# Mutating a minibinder against a Knr4/Smi1-like protein

The target was a Knr4/Smi1-like domain-containing protein from Bacillaceae.

Target sequence: MYMAFIEQTLTGLKNRLDEKFSMIVSRPEGENGQVVCSFNEPATMEQIREFEMDTNWILPKDFIEFLLLHNGCTIFDTLDEGENIGGGLEIYSLEEIKSTYEDLQTDEAFIPIGSVLEHFLVISIKRLNEQNPNYLMISSIPAEELFEPLELNFELFLDRYIVSQGDNFWSWPVYTAENYYDLK

Starting binder: MTIEELREAFLDLVDNSDDVSPKFKRRIKNEYERRKDKLKEGFDEDTTIKALEFEFKWKARQLEKYKR

Predicted complex (target, then binder):
């Protein structure tokens, strides 16, 4: 029996995690690091429908499939001597999406669904309305609506992020994980 | 609030956040400072304040989420 692509991706990840949802990853310098994930409880279809009614948005099918498994998660936060110091991919719960959108105070047109380091991951409502499957955008300055297209949907983004073990494959010009932890 | 008053309020929030890793707090402070400097170089004061108010709220939620 086939599982949805999202479910296959998450099952593959969870099979690599230990009982504390952690694993060892290889870093570019050849050093090993430890990362940790967390997964929220599923959203219900009723919660998703209410969210769509409240916002007047229609969420893409692949993102809904994710929410029905987990209403938000974090993937590949850094563990430093047993402490979670962040730095991974955060995918927002429905509640966090709504709060974040309200805080952005933008004219549009983007649904904030997550972040990694200083970059903000959003769904382009314009691209959804155009039936463009490549609806994800990313920005380091989200409050200024300076978003660049990733040319991916959510399920492909998530799989690529997980397969690369948290590599910033979209080529972020300013920050790496090292830069976030070794500042003065 | 002025940019400096907002910054001081943010640093106070971070310093008073219990049960959050010191390295996580340092990351959060550094990100805020870098964002502030970048915004001040590229945007007017009103736009900078608006963007920093969002950054403040976003970081506040992260501090709550990353309690030990």

Every structure and every effect on binding described here was predicted by computation, not measured.

## The aromatic residues of helix 3 and their neighbours

The first candidate, T47H + F54M, scored far below the starting design, which remained the incumbent. Binder Phe54 had lain against target Thr100, Asp103, Leu104 and Phe120. Methionine kept only Leu104 of these, while reaching target Pro142, and His47 gave up a faint contact with target Glu144. A flexible chain probably filled the ring's site poorly, although neither mutation was tested alone.

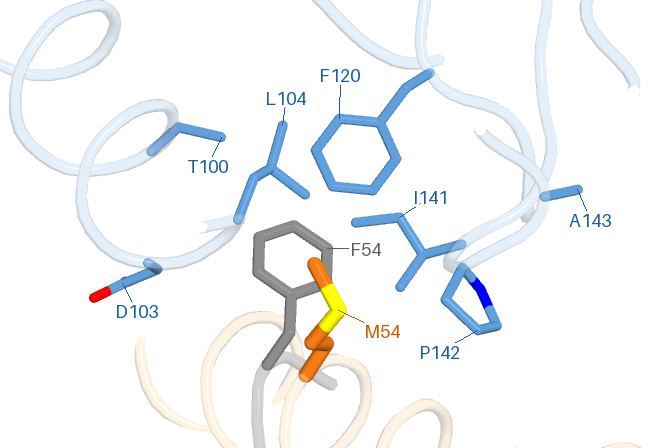
F54M near target Thr100, Asp103, Leu104 and Phe120, with the old side chain gray, the new one orange and target residues blue. Each close-up shows one of several predicted models, with close polar atoms joined by dashes; the description keeps to bonds found in a majority of the models.

R27W + E31I + W58Y scored far below the incumbent, and the binder could not be placed reliably. Binder Trp58 had hydrogen-bonded to target Tyr92 and rested against Ser115 and Phe120, whereas Arg27 and Glu31 of helix 2 had only grazed the target. Either the altered ring or the exchange of charges for hydrophobic bulk could have been responsible.

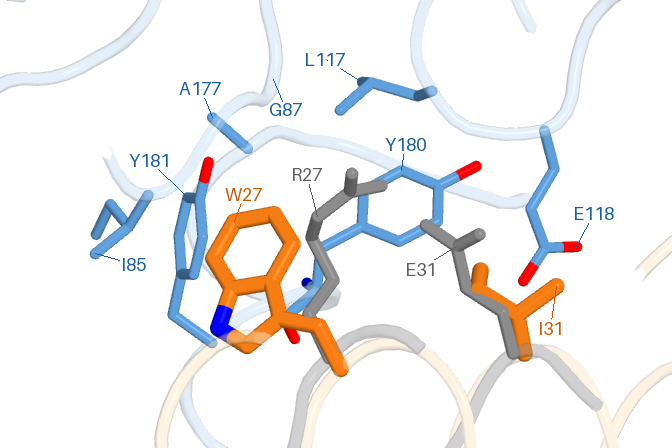
R27W + E31I, overlaid on the incumbent's pose, near target Ile85, Leu117 and Glu118.

E31D + Y66L also scored far below, with no dependable binding mode. Binder Tyr66 had hydrogen-bonded to target Asp77 while covering Asp77, Asn84 and Gly86. Leucine has neither a hydroxyl nor a flat ring, making it a likelier cause than the shortening of the binder's peripheral Glu31.

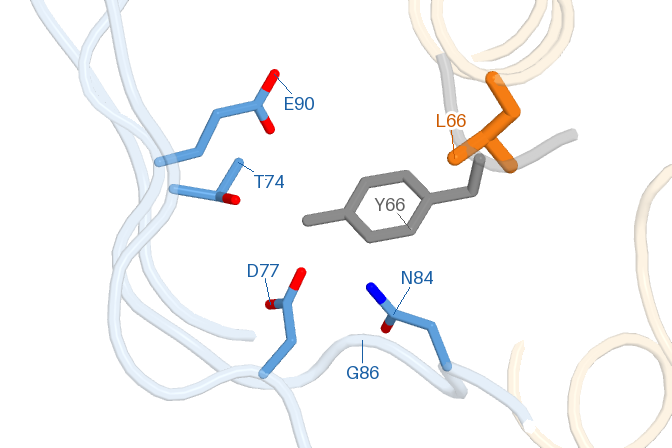
Y66L, overlaid on the incumbent's pose, beside target Asp77, Asn84 and Gly86.

With F43V + F54D, the design scored far below the incumbent and its placement became uncertain. Phe43, in the binder loop before helix 3, had contacted target Glu144. Aspartate at position 54 would have put a negative charge beside target Asp103 and the hydrophobic Leu104 and Phe120, plausibly incurring both repulsion and a cost for shedding water.

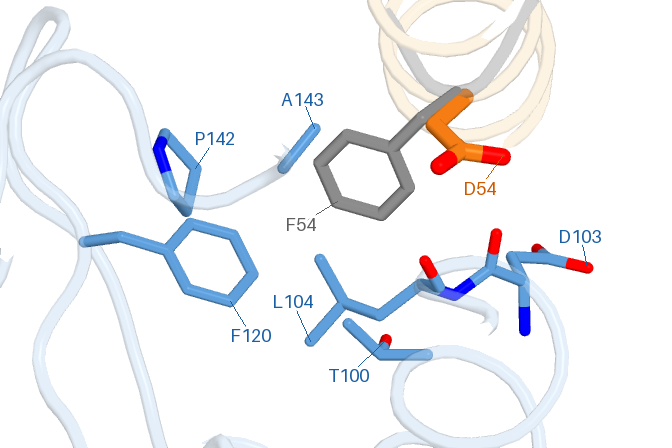
F54D, overlaid on the incumbent's pose, among target Asp103, Leu104 and Phe120.

## The flanks of the interface

The candidate E31Q + K50R + A51L scored above the starting design and became the incumbent. Gln31 settled against target Glu118, which glutamate had only brushed, suggesting relief of charge repulsion. In helix 3, the larger Leu51 reached target Pro142, while Arg50 remained marginal. Elsewhere, binder Arg27 gained a hydrogen bond to the backbone of target Gly86, and binder Gln62 one to target Glu90. No single mutation could be credited.

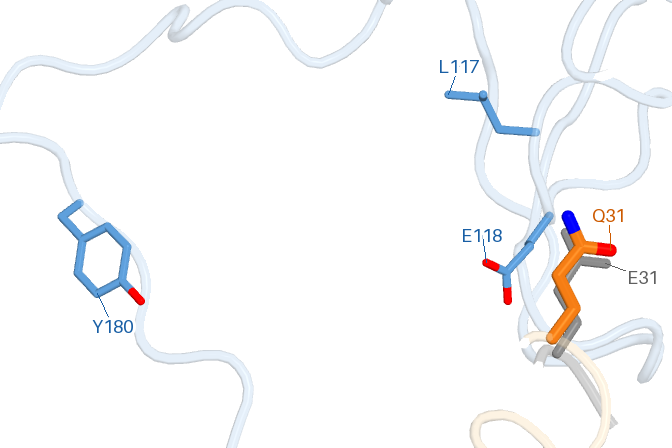
E31Q beside target Leu117, Glu118 and Tyr180.

F43H + R50N + R61K scored far below the new incumbent. His43 left the hydrophobic target Ile141 for a hydrogen bond with Glu144, and Asn50 made no lasting contact. Lys61 kept the salt bridge to target Asp103 but hydrogen-bonded to Ser99 instead of Thr100. Binder Leu39 also came off target Ile141, so lost hydrophobic packing may have outweighed the new polar contacts.

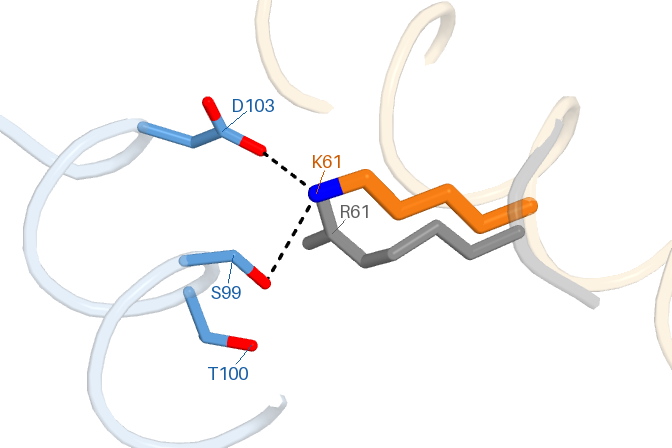
R61K facing target Ser99, Thr100 and Asp103.

F54Y + K57Y scored far below as well, yielding no trustworthy complex. Binder Phe54 had been surrounded by target Thr100, Asp103, Leu104, Phe120 and Pro142, and binder Lys57 had leaned on that same aspartate. The site may have had no room for a hydroxyl, or the acidic surface may have needed lysine's positive charge.

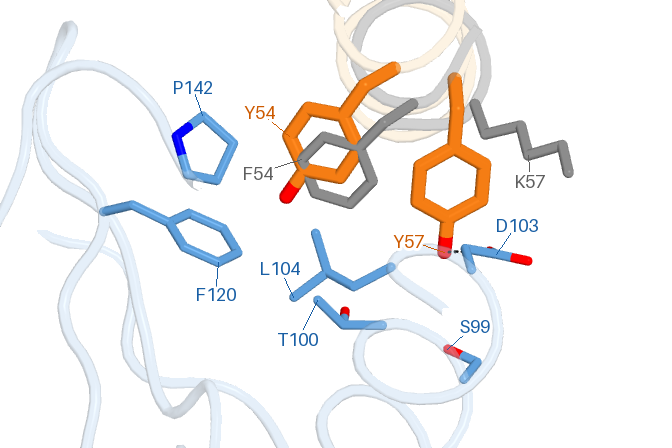
F54Y + K57Y near target Thr100, Asp103, Leu104 and Phe120.

## Around the target strand bearing Ile85

K23E + R27M scored below the incumbent. In helix 2, Lys23 had formed a salt bridge with target Asp80; glutamate put a like charge there instead. Methionine could not reproduce the hydrogen bonds from binder Arg27 to the backbone of target Ile85 and Gly86, and binder Ser21 lost its bond to target Glu83. Both mutations appeared to remove polar complementarity.

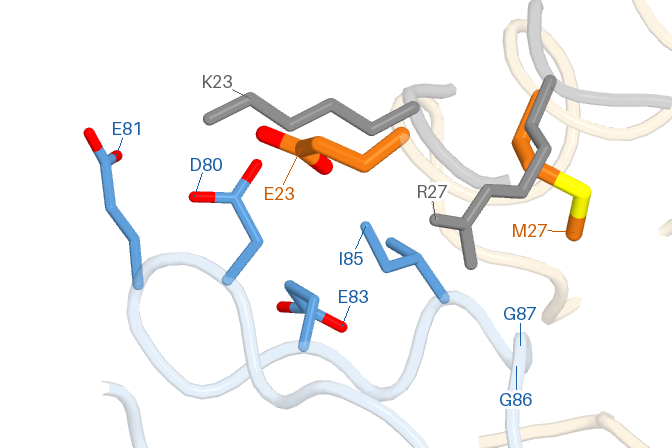
K23E + R27M alongside target Asp80, Glu83, Ile85 and Gly86.

The pairing F43H + Y66L scored far below the incumbent and left the binding mode unresolved. It removed the phenyl ring lying on target Ile141 and the tyrosine bonded to target Asp77. Each mutation had already appeared in a losing candidate, which cast suspicion on both without separating their effects.

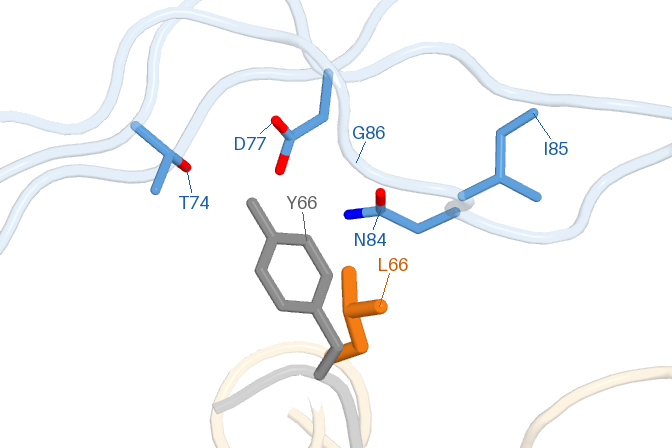
Y66L near target Asp77, Asn84, Ile85 and Gly86.

F24V + W58F scored above the incumbent and was carried forward. Val24 in helix 2 retained target Ile85 but gave up Gly86. Phe58 still met target Phe120, no longer reached Ser115, and lay against Tyr92 instead of hydrogen-bonding to it. Binder Phe43 gained target Leu146, and binder Arg50 bonded to the backbone of target Leu104, although salt bridges to target Asp103 and Glu96 disappeared. The smaller side chains may have let the binder seat more favorably.

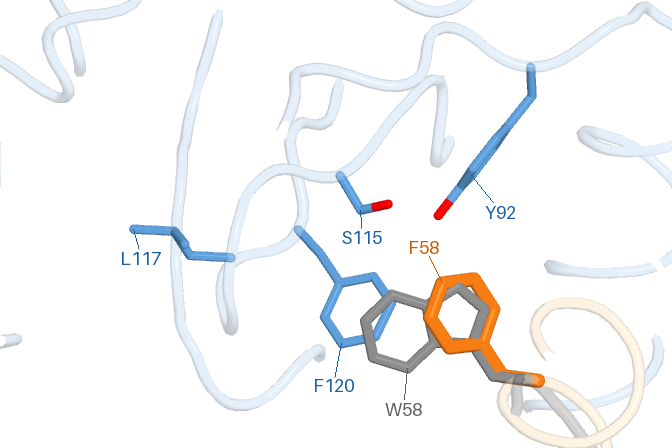
W58F among target Tyr92, Ser115, Leu117 and Phe120.

## The Ile141 patch and the polar rim

L39M + G42L scored about level with the incumbent and was not kept. At the end of helix 2, Met39 contacted target Ile141 as leucine had, and Leu42 reached target Leu146, where glycine had offered no side chain. Binder Phe43, however, lost target Ile141, so packing seemed to have been redistributed without net benefit.

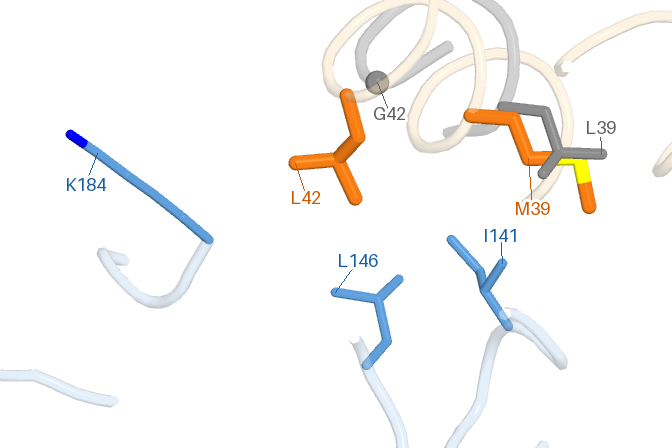
L39M + G42L beside target Ile141 and Leu146.

S21H + R35Q + F43L likewise scored on a par with the incumbent, which stayed. In the loop before helix 2, Ser21 had only skimmed target Glu83 and Ile85; histidine lay against both and hydrogen-bonded to Asp80. Binder Gln35 kept arginine's bond to the backbone of target Ser140 but not that to Glu118. Binder Leu43 lost target Leu146 and scarcely reached Ile141. Gains and losses may have cancelled.

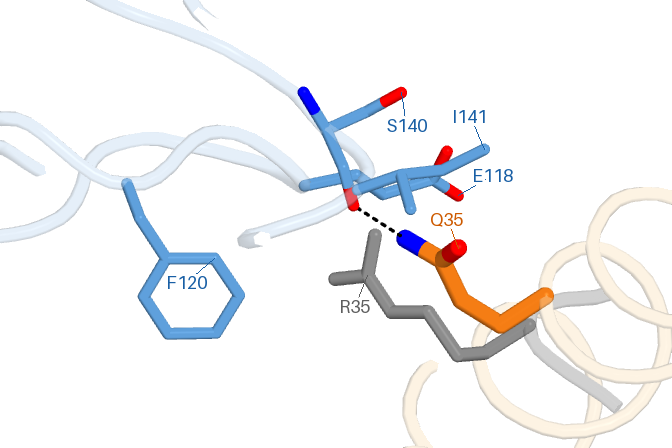
R35Q near target Glu118, Ser140 and Ile141.

E33W + K57E scored far below the incumbent, with no credible placement on the target. Binder Glu33 had made no stable contact, whereas Lys57 had rested on target Asp103. Charge reversal beside that aspartate was the readier explanation, though an effect of the tryptophan could not be excluded.

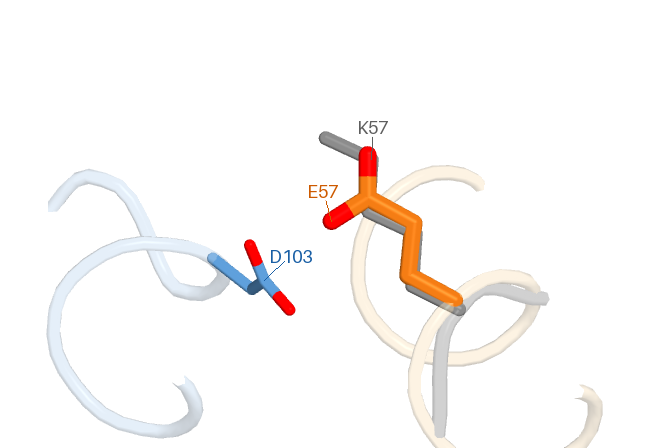
K57E, overlaid on the incumbent's pose, next to target Asp103.

The candidate F43L + Q62K scored below the incumbent. Lys62 in helix 3 turned a hydrogen bond with target Glu90 into a salt bridge and also bonded to Ser115. Yet Leu43 again largely withdrew from target Ile141 and Leu146, binder Lys65 lost its bond to target Thr74, and binder Tyr66 lost packing against target Asp77. Added salt bridges apparently did not compensate.

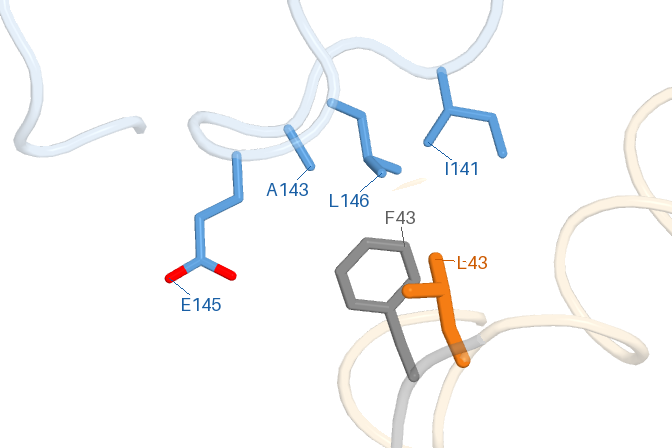
F43L facing target Ile141, Ala143, Glu145 and Leu146.

S21H + R35Q scored above the incumbent and replaced it. His21 again lay against target Glu83 and Ile85, while Gln35 in helix 2 held the backbone of target Ser140. The same pair had only drawn level when accompanied by F43L, so leucine at position 43 was a cost in this background. How the benefit divided between positions 21 and 35 remained unknown.

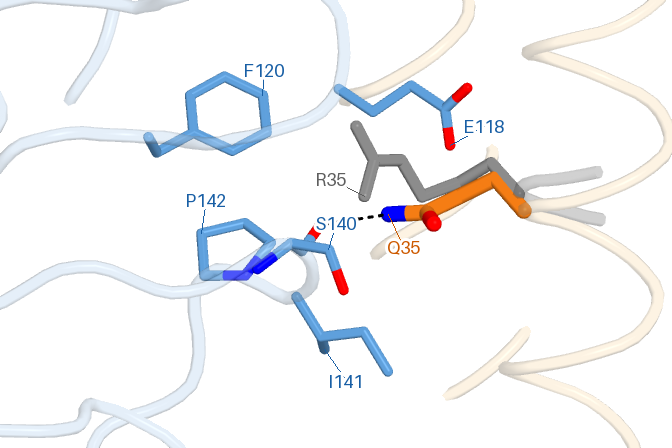
R35Q among target Glu118, Phe120, Ser140 and Pro142.

## The C-terminal part of helix 3

K59R + Y66E scored far below that incumbent. Arg59 gained a hydrogen bond to the backbone of target Leu117, but Glu66 surrendered tyrosine's hold on target Asp77 and Asn84, plausibly repelled by the aspartate. The disturbance extended to helix 2, where Gln31 and Arg34 lost their interactions with target Glu118.

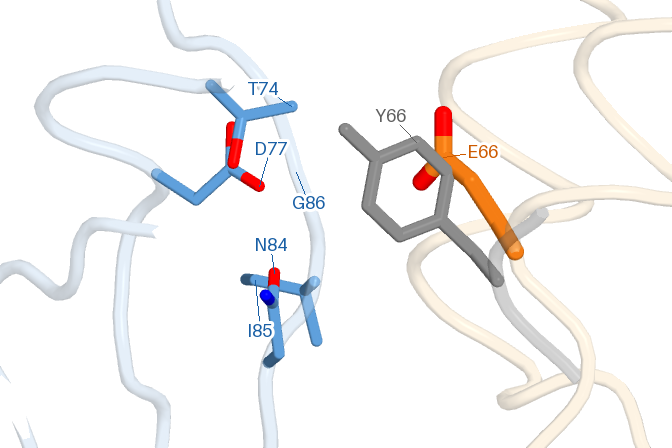
Y66E beside target Asp77, Asn84, Ile85 and Gly86.

## The whole interface

The best design carried S21H + F24V + E31Q + R35Q + K50R + A51L + W58F. It scored far above the start, and its interface was predicted with confidence.

Final binder: MTIEELREAFLDLVDNSDDVHPKVKRRIKNQYERQKDKLKEGFDEDTTIRLLEFEFKFKARQLEKYKR

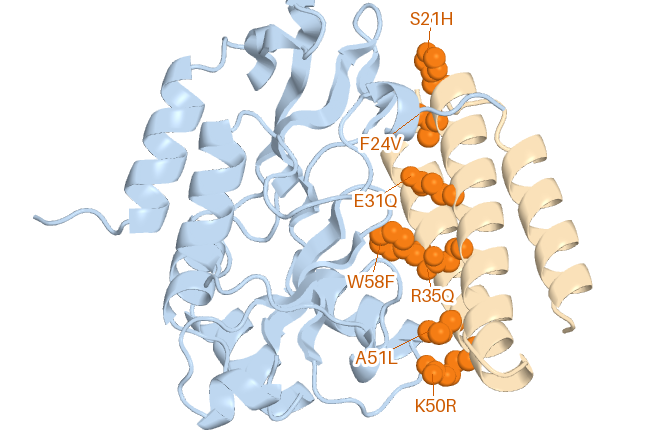
The final complex, with the target pale blue, the binder pale orange and side chains that differ from the start as orange spheres.

The predictions favored an interface carried by aromatic binder residues: Phe54 against target Leu104, Phe120 and Pro142; Phe58 against target Tyr92 and Phe120; Phe43 on target Ile141 and Leu146; and Tyr66 bonded to target Asp77. Every candidate that replaced binder Phe54 or Tyr66 scored far below its incumbent, though each carried another mutation too. Greater bulk was not always preferred, since the binder's smaller Val24 and Phe58 were favored together.

Around these rings, the predictions favored positive or neutral polar side chains facing the target's acids. Binder Lys23 met target Asp80, binder Lys57 met target Asp103, and binder Gln31 and Arg34 met target Glu118. The binder's Arg27, Gln35 and Arg50 supplied hydrogen bonds to the target backbone, and its His21 added packing on target Glu83 and Ile85.

The changes to avoid, by these predictions, were negative charges at binder positions 23, 54, 57 and 66, each near a target aspartate, and loss of the rings at 43, 54 and 66. An extra hydrogen bond or salt bridge did not reliably improve predicted binding when aromatic packing was lost alongside it.